Tuning a nanobody against an F420-dependent oxidoreductase

The starting design is a nanobody that sits with all three CDR loops against its target, a TIGR03618 family F420-dependent PPOX class oxidoreductase from Microbacteriaceae. All structures and outcomes here are computed, so they predict binding and do not measure it.

Target sequence: MSQSPVPADLVDLLERPLFGMLGTIRPNDTVQVNPMWFEYDGEHLRFTHTTYRQKYRNLAHNPAMSLLVVDPDDPMRFLECRGKLVEIVPDPTGAFYSRLDARYGSADPMTPPDAVDRIILVMSIERTQRK

Starting nanobody: QVQLVESGGGSVQAGGSLRLSCAASGSTSSIDDMGWFRQAPGKEREGVAALNLKRGTTYYADSVKGRFTVSLDNAKNTVYLQMNSLKPEDTALYYCAASGPENDMPFYPEFMNYWGQGTQVTVSA

Predicted complex (target, then binder):
């Protein structure tokens, strides 16, 4: 296995429960950026989403994705991950949603009432930019 | 541009009821979720109840389940929070909030796009 594109001295930005600013391309070819919960497994980034919301439509149009994570203690320390949607995994029990809820601080993670519509967006990391 | 205006707050004795209203105006076709959040003195803002406008899915904090009901009047672009069996710990400033179709976390204040100014609810013992 060759060298990971994620710099070892910045991997903490993906491992801490920080909000990531996720960029996607809307069907009209304009950019959309919004904050997201995410999880990094050492290879991919994972996001909870639903089939009826905007990012599902954006990614059907163009699979390109960019995630920016900024160190909350130093705004000049950041990591951008660039890649694409490589897989959509159903989450019909909402288990991944609940895992993210716990990761981001909930002592009693919610089972989402929209679980039947829940999916996991799996993002490749193909390039990174750092400071 | 979405404006949210809350009404219906006030003072009530424990065991009583209040109904909050949140009238939405402006670019309301751009919102997918509306909900109610509250902030008690010295505490962080927390989700109380939320509703997805397309699917009708409702979200409730465990502390209010069975007592509070969120509902929508499409004709008036208005979301309601019916609060029954009120307790002193329900005392807070209640905010209406809304978010667009990019938001998958409609029960978490940090993901909401638009906020009302808030309406005070005070429940005395």
């Amino acid at each position: 296995m060759s060298q990971s594109p994620v710099p070892a001295d910045l991997v903490d930005l993906l491992e801490r429960p920080l909000f990531g600013m996720l960029g996607t391309i809307r069907p009209n070819d304009t950019v959309q950026v919004n904050p997201m919960w995410f999880e990094y497994d050492g290879e991919h980034l994972r996001f909870t989403h639903t089939t009826y919301r905007q990012k599902y439509r954006n990614l059907a149009h163009n699979p390109a994705m960019s995630l920016l994570v900024v160190d909350p203690d130093d705004p000049m320390r950041f990591l951008e991950c660039r890649g694409k949607l490589v897989e959509i995994v159903p989450d019909p029990t909402g288990a991944f949603y609940s895992r993210l809820d716990a990761r981001y601080g909930s002592a009693d993670p919610m089972t989402p009432p929209d679980a039947v519509d829940r999916i996991i967006l799996v993002m490749s990391i193909e390039r990174t930019q750092r400071k | 541009q979405v404006q949210l205006v809350e009404s219906g707050g006030g003072s009530v004795q424990a065991g009583g009821s209040l109904r909050l209203s949140c009238a939405a105006s402006g670019s309301t076709s751009s919102i997918d979720d509306m909900g109610w959040f509250r902030q008690a003195p010295g505490k962080e803002r927390e989700g109380v109840a939320a509703l997805n406008l397309k699917r009708g899915t409702t979200y409730y904090a465990d502390s209010v389940k069975g007592r509070f009901t969120v509902s929508l009047d499409n004709a008036k672009n208005t979301v309601y929070l019916q609060m029954n069996s009120l307790k002193p710990e329900d005392t807070a400033l209640y905010y209406c909030a809304a978010s667009g179709p990019e938001n998958d976390m409609p029960f978490y204040p940090e993901f909401m796009n638009y906020w009302g100014q808030g309406t005070q609810v005070t429940v005395s013992a």

Numbering runs sequentially along each chain, with no antibody scheme. In CDR1, the binder's Asp33 forms a salt bridge with target Arg53. CDR2 lies along the target's Tyr52, Pro113, Asp114 and Asp117. CDR3 brings the binder's Asp104 to target His49, Arg53 and Arg118, then spreads Met105, Tyr108 and Phe111 around target Trp37. Each trial alters the parent, meaning the best design so far.

1. Problem: What does T28I+D32F+K54N do in CDR1 and CDR2? Solution: It scores above the starting design and becomes the parent. Binder Asp32 only grazes target Arg53, whereas Phe32 packs against both Arg53 and Tyr52, a plausible gain since rings stack well on such flat groups. The binder's Asn54 brushes target Tyr52, position 28 makes no lasting contact either way, and Asp104 loses its salt bridges to target Arg53 and Arg118. This trial cannot divide the credit.

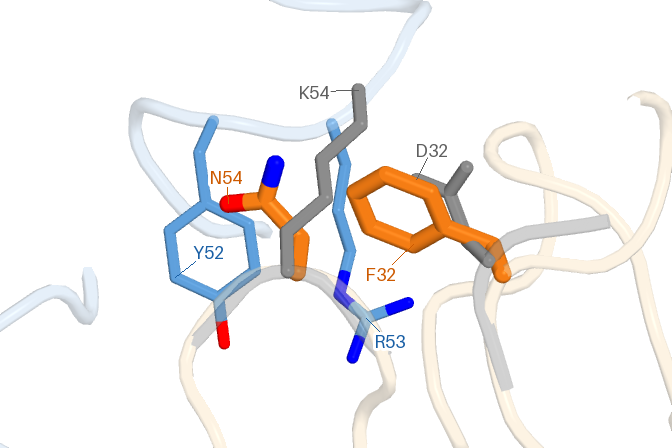
D32F and K54N near target Tyr52 and Arg53, with old side chains gray, new ones orange and target residues blue. Here and below, any dashes link polar atoms that lie close in one sampled model; the discussion ignores those that don't recur across predictions.

2. Problem: How does M105P fare in CDR3? Solution: The variant scores below the parent. Methionine reaches the target's Trp37, Thr48 and Tyr97, while the shorter proline misses Thr48. Next door, binder Asp104 gains a salt bridge to target Arg53 but loses links to Lys55 and Arg118. Proline restricts the backbone, so the cost may lie in a reshaped loop.

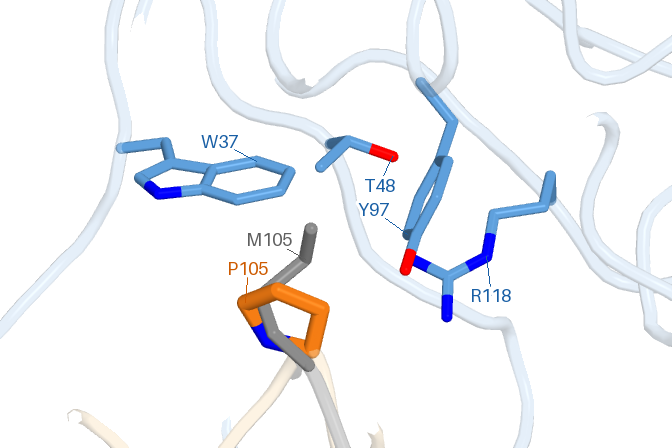
M105P with target Trp37, Thr48, Tyr97 and Arg118.

3. Problem: What follows from R55W+N103E, in CDR2 and CDR3? Solution: The pair scores far below the parent, with no reliable pose. In the parent, binder Arg55 rests on target Tyr52 and pairs with Asp117, a salt bridge tryptophan cannot make. Binder Asn103 has a backbone hydrogen bond to target Arg53. Either substitution could be responsible.

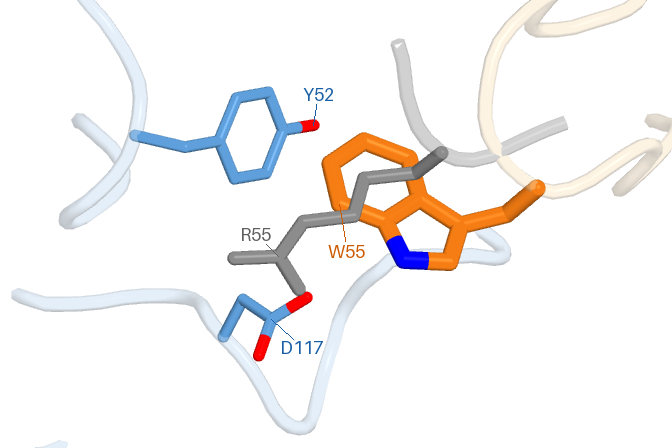
R55W beside target Tyr52 and Asp117.

4. Problem: Where does F32I+Y59F land? Solution: It scores below the parent. Binder Ile32 keeps phenylalanine's contact with target Tyr52 but not with Arg53. In CDR2, Phe59 still lies against target Pro113 and Asp114 and adds Met110, but lacks the hydroxyl that bonds tyrosine to Asp114. Both losses could contribute.

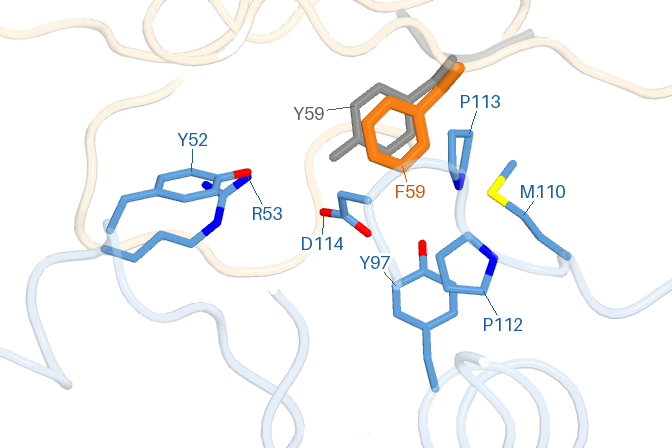
Y59F among target residues including Met110, Pro113 and Asp114.

5. Problem: What is the effect of D33W in CDR1? Solution: Far below the parent is where it scores, and its placement is uncertain. A large neutral ring replaces the binder carboxylate that pairs with target Arg53. This lone substitution suggests that the site needs the charge, a small side chain, or both.

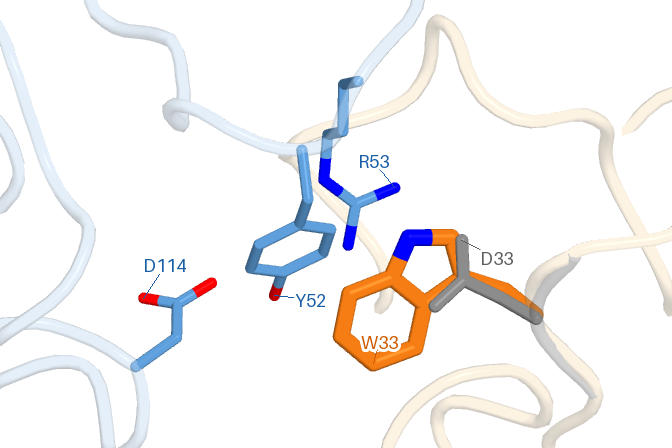
D33W laid onto the parent's pose, near target Tyr52, Arg53 and Asp114.

6. Problem: How does F32D+F107V compare? Solution: It scores far below the parent and yields no dependable complex. The binder gives up two rings, one against target Tyr52 and Arg53, the other, in CDR3, against target Met110. Reduced packing is a reasonable explanation, though the two effects are entangled here.

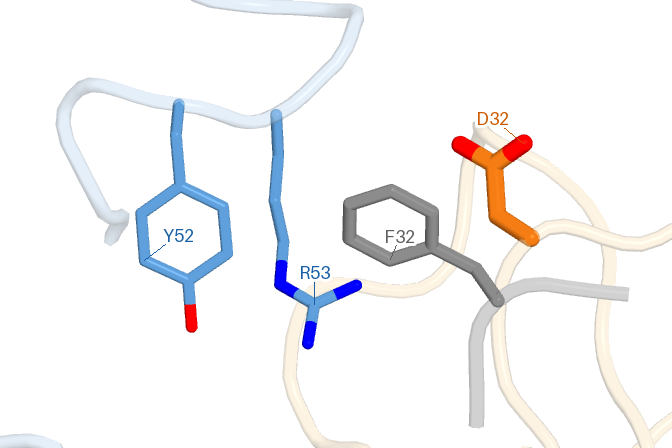
F32D beside target Tyr52 and Arg53.

7. Problem: What about F107L in CDR3? Solution: This variant scores above the parent and replaces it. Leucine only skims target Met110, where phenylalanine packs against it, and binder Asp104 regains its salt bridge with target Arg118. Perhaps the smaller side chain lets the loop settle more favorably; its own contacts do not explain the gain.

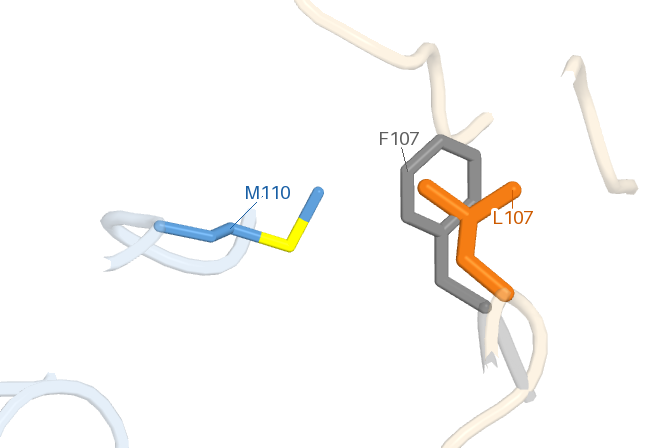
F107L next to target Met110.

8. Problem: What happens with N103R in CDR3? Solution: The design scores far below the parent, without a trustworthy pose. Binder Asn103 bonds to target Arg53 through its backbone, which arginine could in principle also do. A long, positive side chain may simply fit poorly in a region holding the target's Arg53 and Arg118.

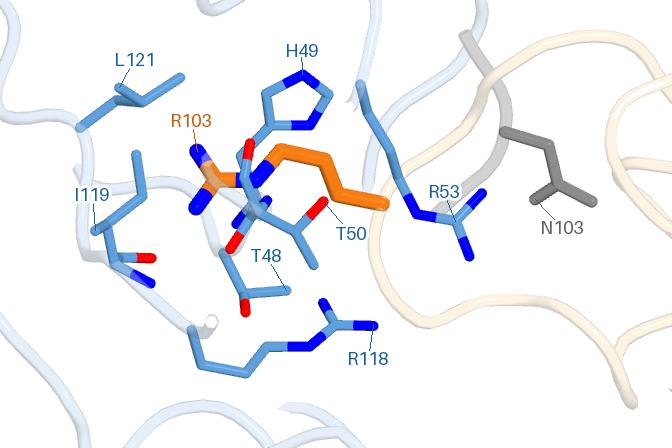
N103R laid onto the parent's pose, among target residues including His49, Arg53 and Arg118.

9. Problem: How do two CDR3 substitutions, M105P+Y108H, perform together? Solution: They score below the parent. Binder Pro105 matches methionine's contacts with target Trp37 and Tyr97, and His108 matches tyrosine's packing on target Trp37 and hydrogen bond to Asp101. The differences lie nearby, as binder Asp104 trades target His49 and Lys55 for Arg53. Losing the His49 hydrogen bond may matter.

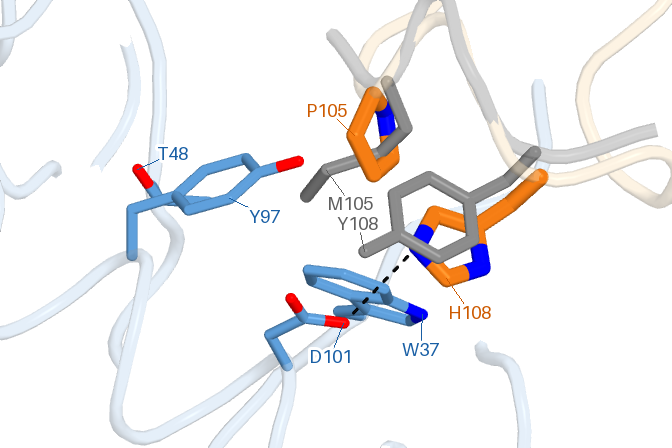
Y108H and M105P with target Trp37, Thr48, Tyr97 and Asp101.

10. Problem: And M105P+E110P, also in CDR3? Solution: The combination scores above the parent and is carried forward. Binder Pro105 keeps target Trp37 and Tyr97, while Pro110, like the glutamate it replaces, lies on target Phe19. Binder Asp104 swaps a salt bridge with target Lys55 for one with Arg53, this time keeping His49. An uncharged ring may suit Phe19, and two prolines may steady the loop, but E110P is never tested alone.

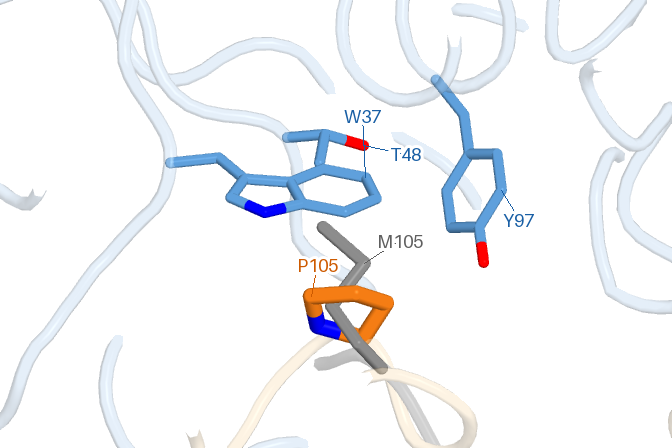
M105P with target Trp37, Thr48 and Tyr97.

11. Problem: What comes of D33G+T57N+F111M, one substitution per CDR? Solution: The trio scores far below the parent, and no pose is convincing. It removes the binder's salt bridge to target Arg53, alters the threonine resting on target Pro113, and replaces the ring nestled among target Phe19, Pro35, Met36 and Trp37. No single cause can be singled out.

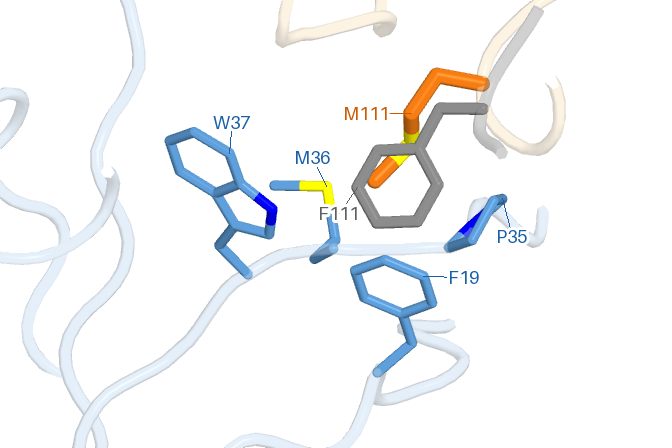
F111M with target Phe19, Pro35, Met36 and Trp37.

12. Problem: What does N52R bring to CDR2? Solution: It scores far below the parent. Binder Asn52 lightly touches target Tyr52 and Arg53. Arginine adds a hydrogen bond to that tyrosine and a salt bridge to target Asp114, but puts positive charge near target Arg53 and Arg118, while binder Asp104 loses target His49. Repulsion and disturbed neighbors probably outweigh the new bonds.

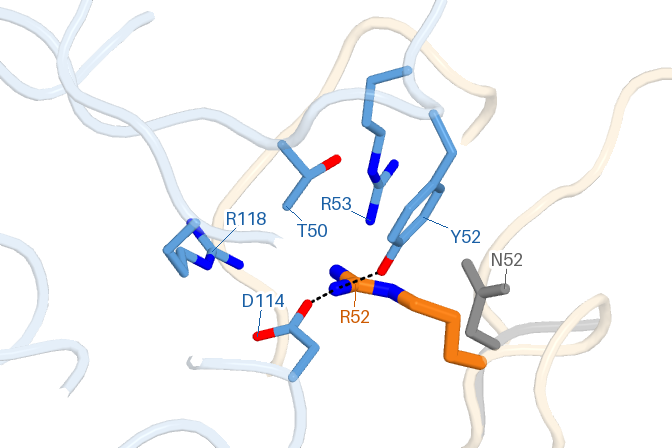
N52R among target Thr50, Tyr52, Arg53, Asp114 and Arg118.

13. Problem: How does CDR3 respond to Y108S+P110T? Solution: The result scores far below the parent. Binder Tyr108 covers target Phe19 and Trp37, whereas serine hardly reaches Phe19. Thr110 retains proline's contact with target Phe19, and binder Asp104 stops packing against target His49. Lost aromatic packing is a likely cause, though a looser loop could share the blame.

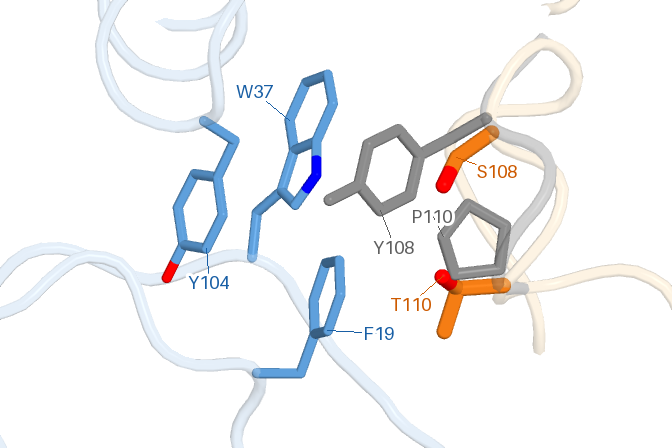
Y108S and P110T with target Phe19, Trp37 and Tyr104.

14. Problem: What does N103H+F111Y do in the same loop? Solution: It scores far below the parent, leaving the binding mode unresolved. Histidine enlarges the binder residue whose backbone bonds to target Arg53, and tyrosine adds a hydroxyl to the ring against target Phe19, Pro35, Met36 and Trp37. Crowding at either site is possible.

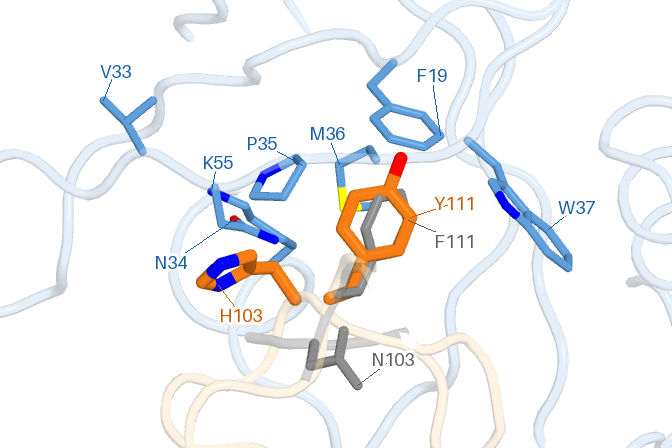
F111Y and N103H laid onto the parent's pose, with target residues including Phe19, Trp37 and Lys55.

15. Problem: Where does R55T+F111G stand? Solution: This pair scores far below the parent and has no credible pose. Threonine cannot reproduce binder Arg55's salt bridge to target Asp117, and glycine offers no side chain to the hydrophobic patch around target Trp37. Either loss might be enough.

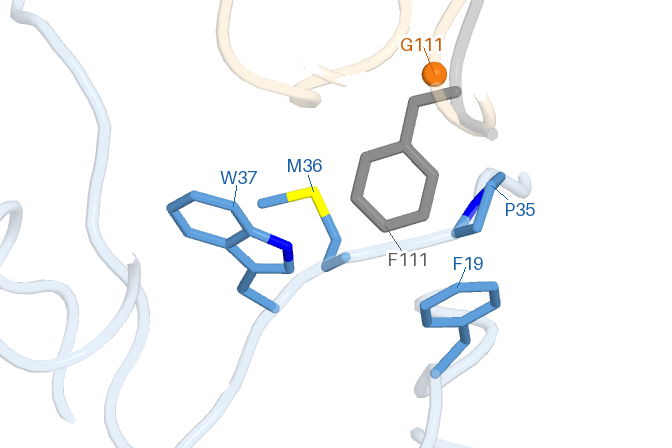
F111G laid onto the parent's pose, with target Phe19, Pro35, Met36 and Trp37.

16. Problem: What does F32D do by itself? Solution: Alone, it scores far below the parent. The binder's packing against target Tyr52 and Arg53 dwindles to a glancing contact with Arg53, and binder Asp104 loses target His49. This isolates position 32, suggesting that a ring serves better here than an acid, despite the neighboring arginine.

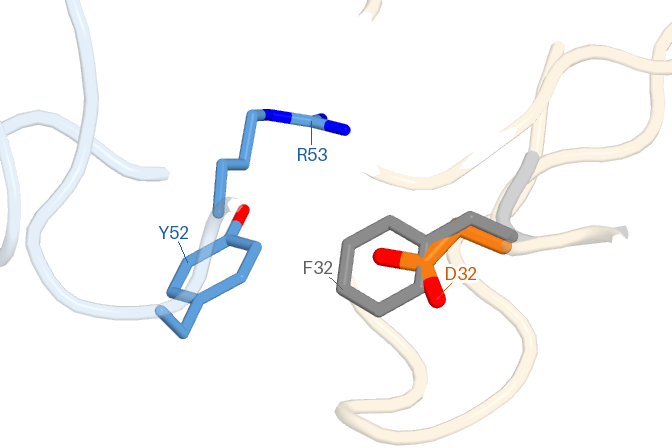
F32D with target Tyr52 and Arg53.

17. Problem: How does D33V+F111V turn out? Solution: It scores far below the parent, with no well-defined pose. Valine at binder position 33 cannot form the salt bridge to target Arg53, and at 111 it offers much less surface to target Phe19, Pro35, Met36 and Trp37. Their separate costs remain unknown.

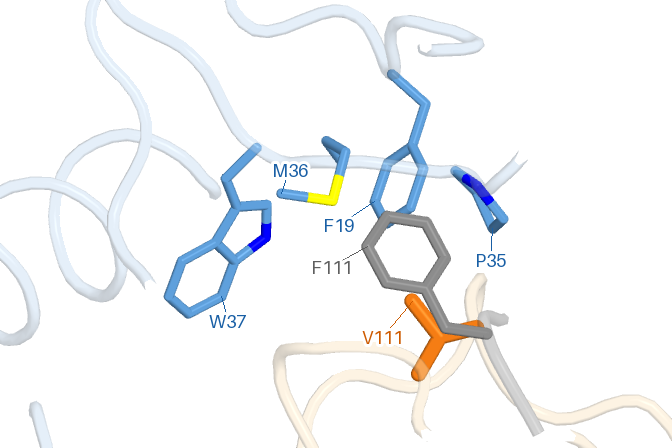
F111V with target Phe19, Pro35, Met36 and Trp37.

The best design overall comes from trial 10 and carries T28I+D32F+K54N+M105P+F107L+E110P. It scores far above the starting design, and its interface is predicted with confidence.

Final nanobody: QVQLVESGGGSVQAGGSLRLSCAASGSISSIFDMGWFRQAPGKEREGVAALNLNRGTTYYADSVKGRFTVSLDNAKNTVYLQMNSLKPEDTALYYCAASGPENDPPLYPPFMNYWGQGTQVTVSA

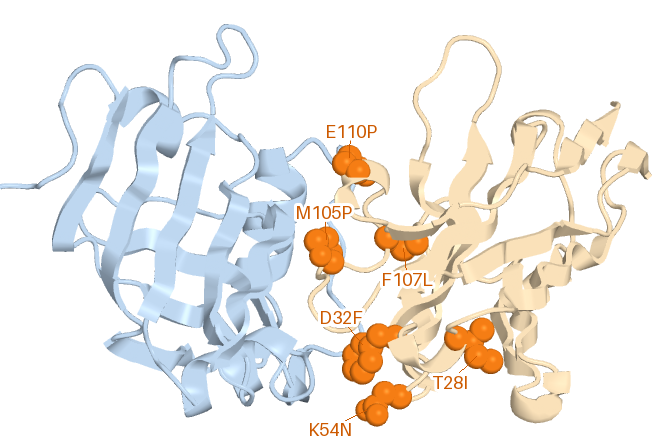
The final complex, with the target pale blue, the binder pale orange and side chains that differ from the start as orange spheres.

So what does this target want? Around its Tyr52, Arg53 and Arg118, the predictions favor an aromatic ring at binder position 32, aspartate at 33 and compact asparagines at 52 and 103. Binder Asp104 is never substituted, but its hydrogen bond to target His49 disappears in several lower-scoring variants. The target's acidic Asp114 and Asp117 appear well served by binder Tyr59 and Arg55, although both are changed only alongside other residues.

On the hydrophobic patch around target Phe19 and Trp37, the predictions favor keeping binder Tyr108 and Phe111, with the same caveat. They also favor leucine at binder position 107, and proline at 105 when accompanied by proline at 110. They argue against arginine at 52 or 103, near the target's own arginines, against giving up Asp33, and against trading the rings at 32, 108 and 111 for small side chains.